# Designing a nanobody against tubulin-specific chaperone A

The target is tubulin-specific chaperone A, from the CS clade: MSSTAELIKQCKVKTASVKRLHKEFLYYEKERDREQARVDKMKADNADASDLKQAENVLQESAMMIPQTRQRLEAAVAELQSFVSENEEDVKDTEELTAAKEMLAEIEKLFK

The starting binder is a nanobody, numbered sequentially along its chain: QVKLEESGGGLVQAGGSLRLSCAASGSISRINEMGWFRQAPGKEREFVADIFLKIGDPYYADSVKGRFTIYRDNYKNTVYLQMNSLKPEDTAVYYCNAYVLLTNRDYWGQGTQVTVSS

Folding the sequences together gives this model.
Amino acid sequence: MSSTAELIKQCKVKTASVKRLHKEFLYYEKERDREQARVDKMKADNADASDLKQAENVLQESAMMIPQTRQRLEAAVAELQSFVSENEEDVKDTEELTAAKEMLAEIEKLFK
Amino acid sequence: QVKLEESGGGLVQAGGSLRLSCAASGSISRINEMGWFRQAPGKEREFVADIFLKIGDPYYADSVKGRFTIYRDNYKNTVYLQMNSLKPEDTAVYYCNAYVLLTNRDYWGQGTQVTVSS
């Protein structure tokens, strides 16, 4: 059976994983938006067809990262949610539980 | 394919410092994170630190936070682990790891021994 100290450590680690993956997900969304804007400008400027095709390939690659990062983030969120559901009583009144709940609430806003 | 070459391990007294290096070669443009895990005899391999190469954000296990620093070079193909205030508990084989997000693949180095004597 896990001690209270071990459960607090697990809570902290799982929360950090969600926070990290959230930041990575946001990075890839911004990268995709930047590449989309570049393609849109090239179309508006009637850029060379070969250059436009290359830019579209870069956009496609950046867009492919989003579902992969989202899947990692969703898995980490599910793990943290399950941990909180199973162990909330044992880590009650801790800074770590508070941080976990705040992170989950932040992610919920993101997916509205 | 990604290949990782580690260096910098060795024997050091408690309180001392070492710097590990890991150089990646091959298909390095797609590496998402690079970092370090360690494994002591009879224990499971545990996370030490890694870095999100695109931004350079470091992440640390609680047991090493404040003592270890991970950073990357400008070409994003080499990461370093500066290990300060070393303790006997840090004794382990340290493995470099690279993760490629698109293929969901981990690559591992051969490991380098770090031994901290009291």

However plausible they seem, all structures and binding effects here are computed predictions, not measurements.

## Around target Arg20 and Arg72

Trial 1. Provided Asp50Glu is present in CDR2, the binder's hold on the target is predicted to loosen greatly. Asp50 forms a salt bridge with target Arg20. Glutamate keeps that bridge and leans against the arginine, but its extra methylene also brings it near target Glu24, so repulsion between the acids is a likely cost. The starting binder remains the parent sequence, the best design so far and the one each trial builds on.

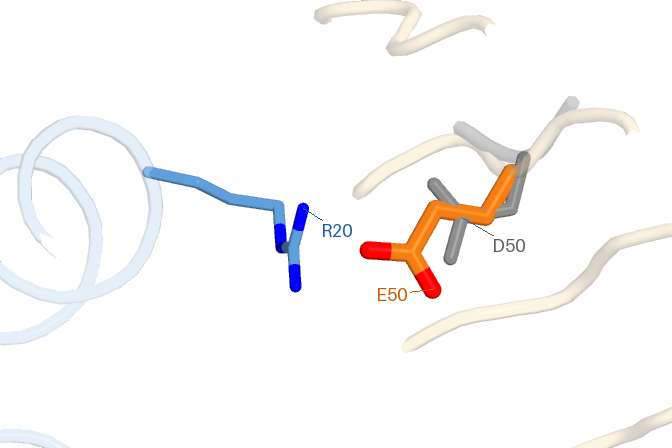
Asp50Glu beside target Arg20, with the old side chain gray, the new one orange and target residues blue. Dashes in these pictures mark polar contacts in a single prediction; the text follows the consensus of the predictions, so the two can differ.

Trial 2. Asn32Asp in CDR1 and Tyr99Phe in CDR3, applied together, yield a far looser predicted binder. In the parent sequence, Asn32 hydrogen-bonds to target Tyr28, while Tyr99 only grazes target Arg72. The variant cannot be placed reliably on the target, so its contacts are unknown and neither swap can be singled out. Both are dropped.

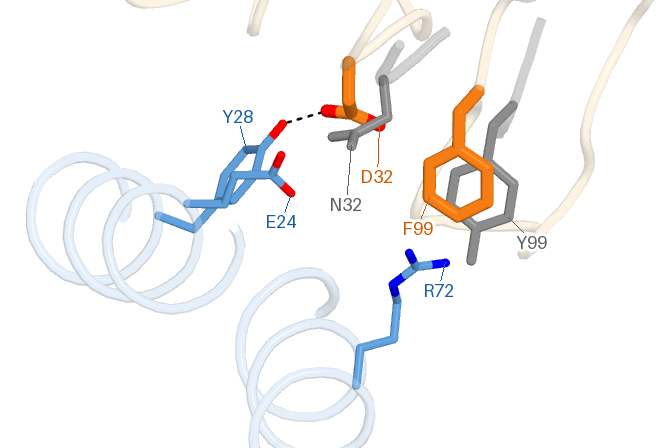
Asn32Asp and Tyr99Phe with target Glu24, Tyr28 and Arg72.

Trial 3. If you make Gly56Asp in CDR2, predicted binding goes up. Neither residue touches the target consistently, but new contacts appear nearby: binder Lys54 meets target Tyr28, binder Ile55 meets target Lys23, and binder Tyr59 meets target Ala16. Glycine is unusually flexible, so replacing it may settle the loop in a useful shape. This variant becomes the parent sequence.

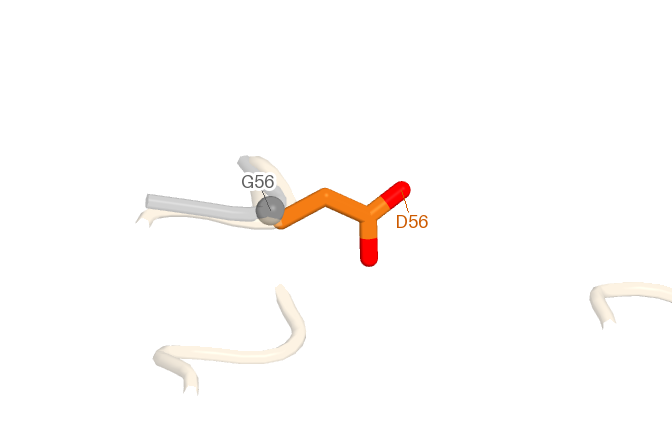
Gly56Asp, with no target residue close enough to be drawn.

Trial 4. With Tyr99Glu in CDR3, the binder's hold is expected to loosen. Tyr99 now rests against target Arg72. Glutamate keeps that contact and adds a salt bridge, and binder Asn104 gains a hydrogen bond to the same arginine. However, binder Glu33 loses its own bridge to Arg72, and the new acid sits near target Glu24. The swap seems to trade one bridge for another while adding repulsion, and it is discarded.

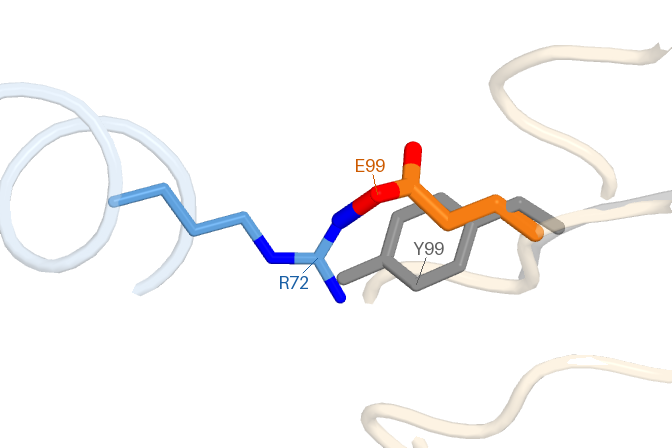
Tyr99Glu beside target Arg72.

## The target's methionines and tyrosines

Trial 5. Leu102Ala, applied to CDR3, yields a much looser binder in the prediction. Leu102 lies against target Met64 and Met65, whose flexible, nonpolar side chains suit a leucine well. With alanine, no dependable arrangement of the complex emerges. A lone methyl group probably cannot cover this patch, and the leucine stays.

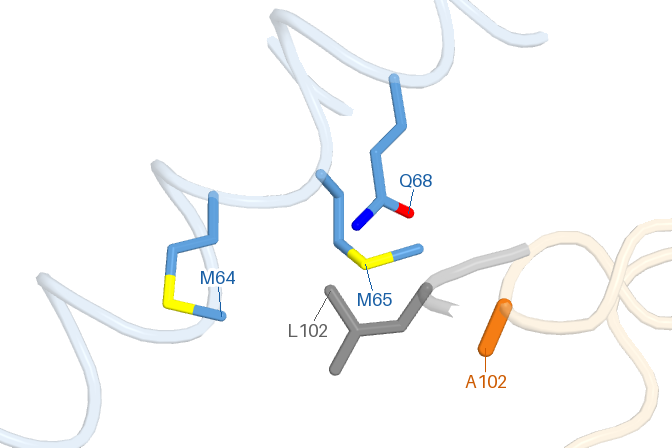
Leu102Ala with target Met64, Met65 and Gln68.

Trial 6. If you make Phe52Tyr in CDR2 and Leu101Phe in CDR3, computed binding goes down sharply. Phe52 sits against target Glu24, Tyr27 and Tyr28, and Leu101 nestles among target Tyr28, Met65, Gln68 and Arg72. The variant's position on the target is uncertain. Both swaps add bulk where the fit may already be close, but either could be responsible, and neither is kept.

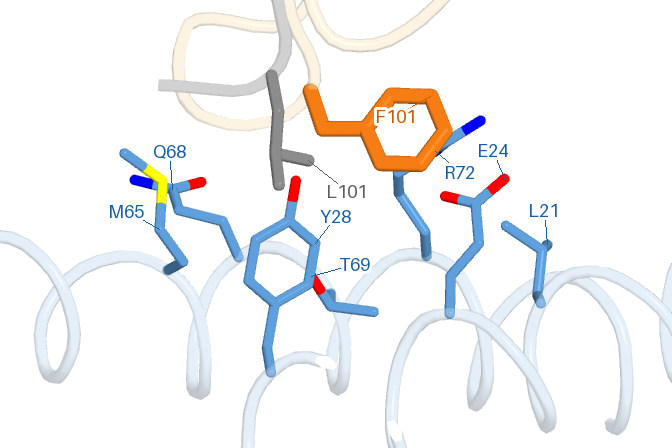
Leu101Phe, with the variant laid onto the earlier design's pose, among target Leu21, Glu24, Tyr28, Met65, Gln68, Thr69 and Arg72.

## Along target Arg20, Lys23 and Glu24

Trial 7. Provided Glu33Tyr is present in CDR1, the modelled hold loosens greatly. Glu33 bridges to target Arg72, though it lies close to the like charge of target Glu24. Tyrosine instead contacts target Arg20 and Glu24, hydrogen-bonding to the latter. The salt bridge goes, as do binder Asn32's hydrogen bond to target Glu24 and the contacts that binder Lys54 and Ile55 gained in trial 3. The large ring may push neighboring residues out of place, and it is not carried forward.

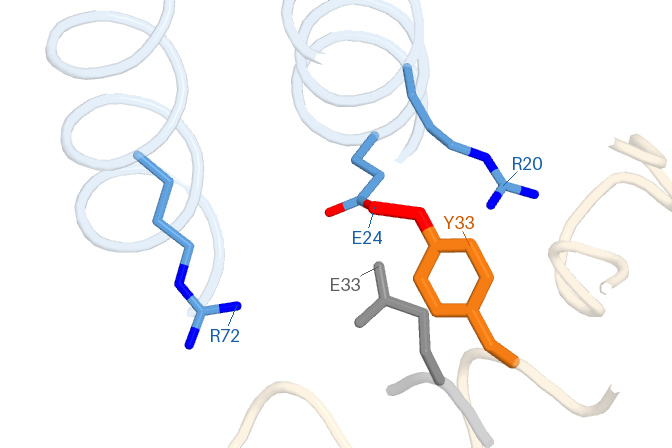
Glu33Tyr with target Arg20, Glu24 and Arg72.

Trial 8. Asp57Asn, applied to CDR2, yields a far looser predicted binder. Asp57 lies along target Lys23 and forms a salt bridge with it, whereas the variant finds no convincing placement. Asparagine has nearly the same shape without the charge, which suggests that the charge is what matters. Asp57 stays.

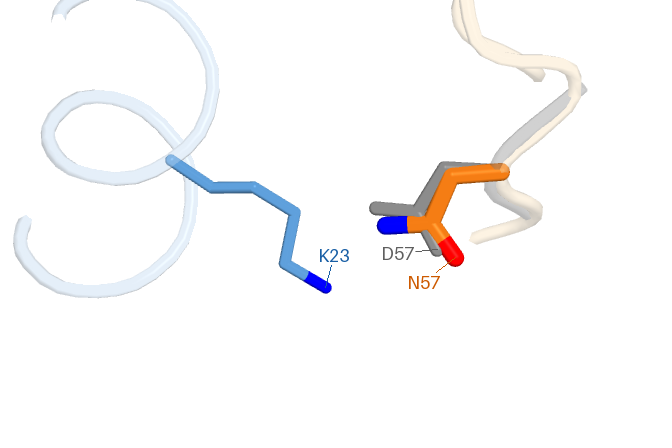
Asp57Asn, with the variant laid onto the earlier design's pose, beside target Lys23.

Trial 9. If you make Asp50Trp and Tyr59Trp in CDR2, predicted binding goes down. Trp59 touches target Ala16 and Arg20 as the tyrosine does, while Trp50 lies against Arg20 without the aspartate's salt bridge. Binder Leu102 gains a backbone hydrogen bond to target Gln68, but binder Asn32 loses its bond to target Glu24 and binder Ile55 leaves target Lys23. The missing bridge is a plausible cost, although the paired swaps prevent a firm assignment. Both are dropped.

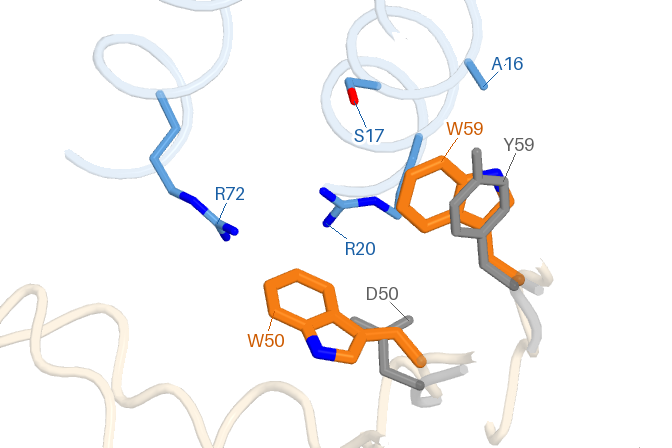
Tyr59Trp and Asp50Trp with target Ala16, Ser17, Arg20 and Arg72.

## The CDR2 loop

Trial 10. With Phe52Leu present, the binder's hold is predicted to loosen greatly. Leucine gives up the ring's contacts with target Glu24, Tyr27 and Tyr28 and touches target Arg20 instead. Other binder residues lose out too: Asn32 no longer bonds to target Glu24, Lys54 leaves target Tyr28, and Asp57 stops lying along target Lys23. Being hydrophobic is apparently not enough here, as the tyrosines seem to need a broad, flat partner. Phe52 stays.

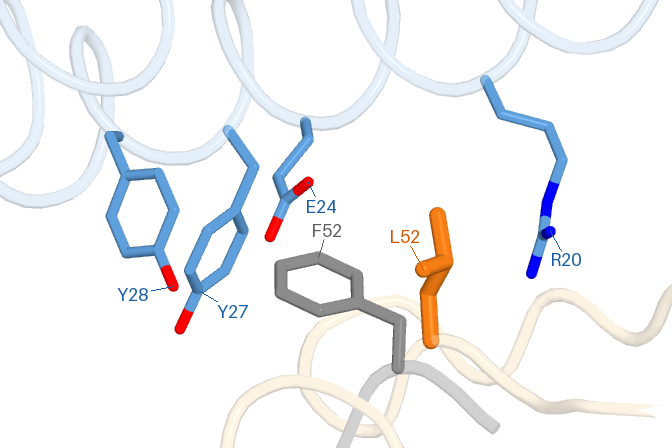
Phe52Leu with target Arg20, Glu24, Tyr27 and Tyr28.

Trial 11. Lys54Pro, applied to this binder, yields a tighter predicted complex. Lys54 touches target Tyr27 and Tyr28, while proline touches only Tyr27. Elsewhere, binder Arg30 gains a salt bridge with target Glu31, and binder Leu102 reaches target Glu61. Binder Asn32 loses its bond to target Glu24, and binder Ile55 and Asp57 no longer rest against target Lys23, though Asp57 keeps its salt bridge. These mixed changes do not clearly explain the gain, but proline may stiffen the loop, and its ring suits an aromatic neighbor. This is the new parent sequence.

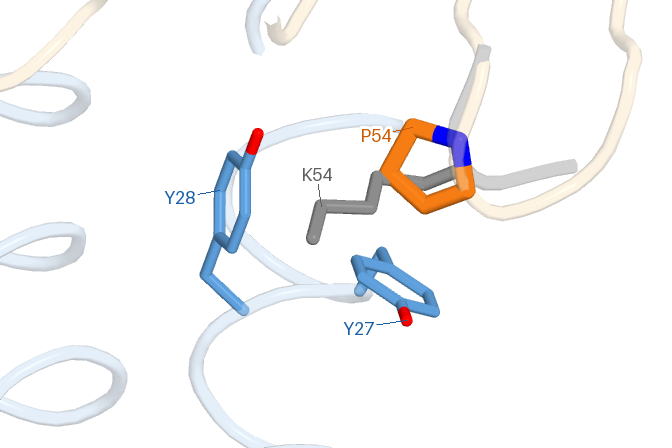
Lys54Pro with target Tyr27 and Tyr28.

Trial 12. If you make Asp57Asn in this newer parent sequence, computed binding goes down. The salt bridge with target Lys23 fades to a glancing contact, and binder Leu102 loses touch with target Glu61. The penalty is smaller than in trial 8, but both results point to a need for negative charge here, so the aspartate is retained.

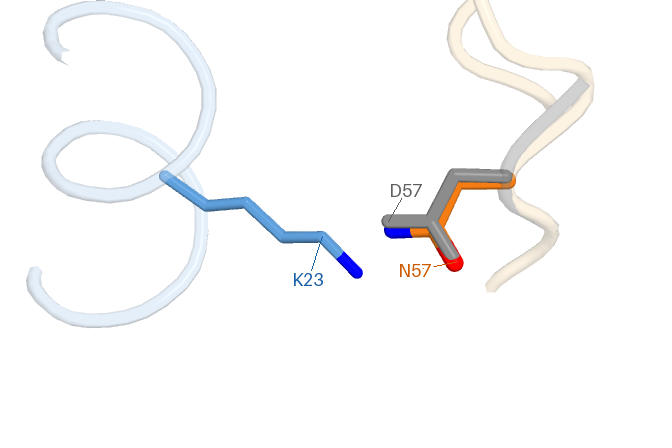
Asp57Asn beside target Lys23.

## CDR1 and its neighboring loops

Trial 13. Provided Glu33Lys in CDR1 and Tyr99Phe in CDR3 are present, the predicted hold tightens. Glu33 is attracted to target Arg72 and repelled by target Glu24. Lysine reverses this, bridging to Glu24 while sitting near the positive charges of target Arg20 and Arg72. Phe99 rests against Arg72 just as Tyr99 does. Pairing with Glu24 is an appealing explanation, but neither swap is tested alone, so the credit belongs to the pair. Both enter the parent sequence.

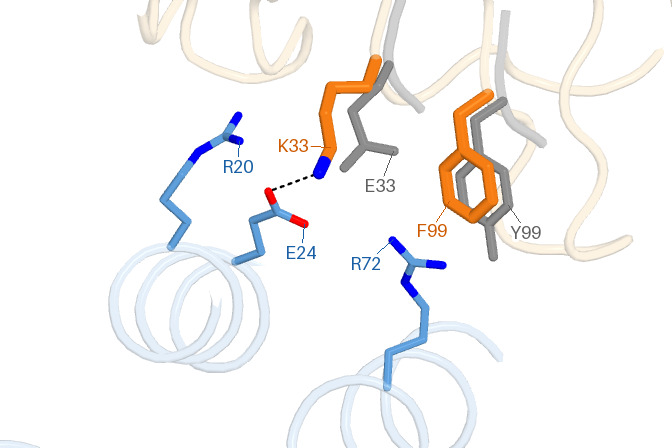
Glu33Lys and Tyr99Phe with target Arg20, Glu24 and Arg72.

Trial 14. Ile28Val, applied to CDR1, yields a binder predicted to be about equivalent to the parent sequence. Neither side chain makes a lasting contact with the target, so removing a methyl group probably matters little. The isoleucine is kept.

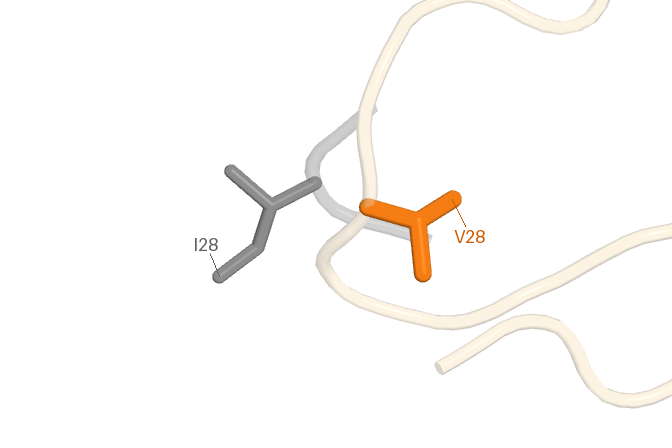
Ile28Val, with no target residue near enough to be drawn.

Trial 15. If you make Leu101Trp in CDR3, predicted binding goes down steeply. Leu101 touches target Tyr28, Met65 and Gln68. Tryptophan loses Tyr28, keeps the others and reaches target Leu21, Thr69 and Arg72, with a hydrogen bond to Thr69. A longer contact list need not mean a better fit. The ring may be too bulky for this site, which would also be consistent with the Phe101 variant in trial 6. Leu101 stays.

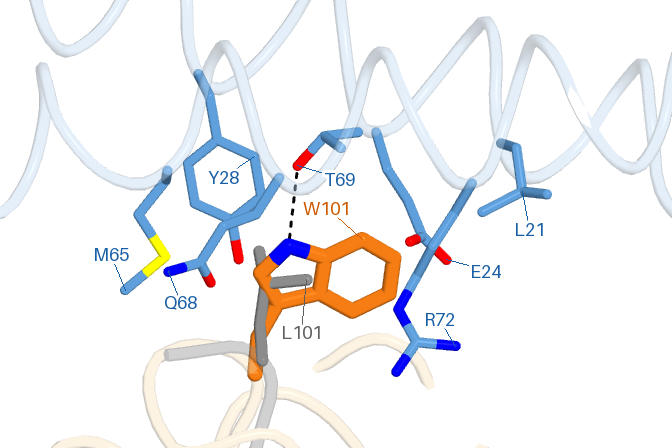
Leu101Trp among target Leu21, Glu24, Tyr28, Met65, Gln68, Thr69 and Arg72.

Trial 16. With Phe52Leu in the current CDR2, the hold is expected to loosen. Leucine again abandons target Glu24, Tyr27 and Tyr28 for Arg20. Binder Lys33 moves clear of target Arg20 but loses its bridge to Glu24. Some contacts are gained: binder Pro54 reaches target Tyr28, binder Ile55 meets target Lys23, and binder Asp57 makes a backbone hydrogen bond to target Arg20. These may soften the loss relative to trial 10, but the phenylalanine is still preferred and is kept.

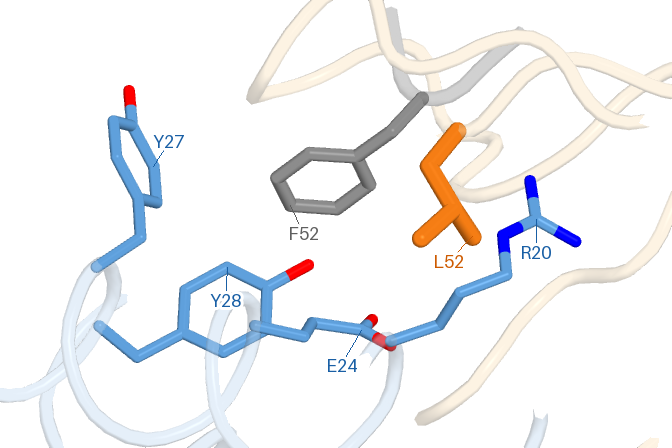
Phe52Leu among target Arg20, Glu24, Tyr27 and Tyr28.

Trial 17. Lys33Arg in CDR1 and Ile55Lys in CDR2, applied together, yield a looser predicted binder. Arg33 keeps the bridge to target Glu24 and remains near target Arg20, though no longer near Arg72. Lys55 touches target Tyr27 as isoleucine does. The contacts do not account for the decline, and either swap could cause it. Neither is carried forward.

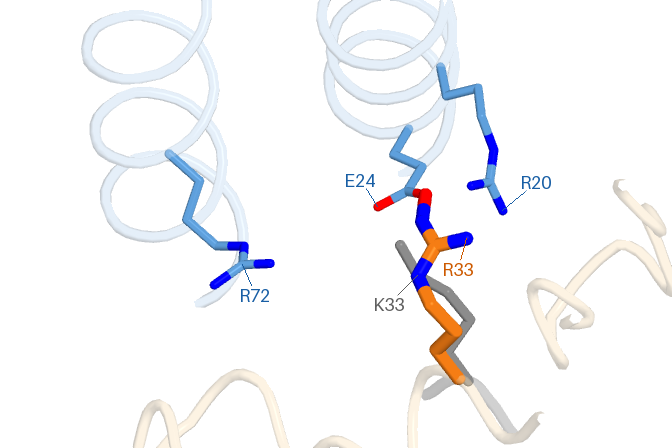
Lys33Arg with target Arg20, Glu24 and Arg72.

## What this target wants from a binder

The best design overall comes from trial 13 and carries Glu33Lys, Lys54Pro, Gly56Asp and Tyr99Phe. It is predicted to bind far better than the starting nanobody, with a confidently modelled interface.

Its sequence is: QVKLEESGGGLVQAGGSLRLSCAASGSISRINKMGWFRQAPGKEREFVADIFLPIDDPYYADSVKGRFTIYRDNYKNTVYLQMNSLKPEDTAVYYCNAFVLLTNRDYWGQGTQVTVSS

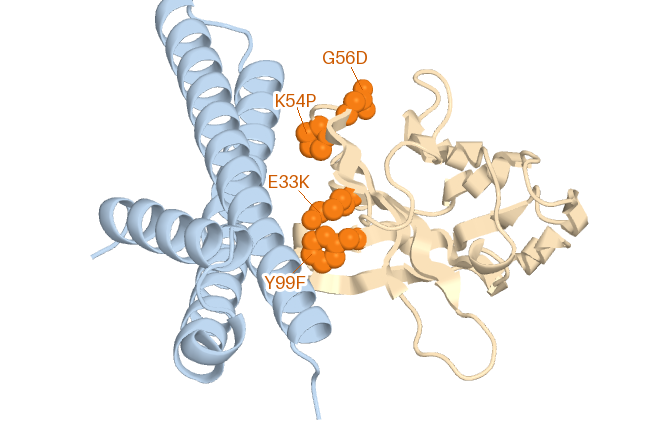
The whole final complex, with the target pale blue, the binder pale orange and side chains that differ from the start as orange spheres.

On this helical surface, the predictions favor nonpolar side chains of well-matched size. Binder Phe52 lies against target Glu24, Tyr27 and Tyr28, with Pro54 and Ile55 also touching Tyr27. Binder Leu101 fits among target Tyr28, Met65 and Gln68, and Leu102 covers target Glu61, Met64 and Met65.

They also favor well-placed charges: binder Asp50 for target Arg20, binder Asp57 for target Lys23, and binder Lys33 for target Glu24, this last in combination with Phe99 against target Arg72. Aspartate at binder position 56 appears to help indirectly, perhaps through loop shape.

Other contacts in the final model are never tested individually. Binder Arg30 and Asp62 bridge to target Glu31 and Lys12 respectively, binder Asn32 hydrogen-bonds to target Tyr28, and binder Tyr59 touches target Ala16 and Arg20.

The predictions argue against shrinking binder position 52 or 102, placing large rings at 33 or 101, neutralizing 57, or bringing a glutamate near target Glu24 from 50 or 99. A new hydrogen bond or salt bridge is worth judging by what it displaces as well as by what it adds.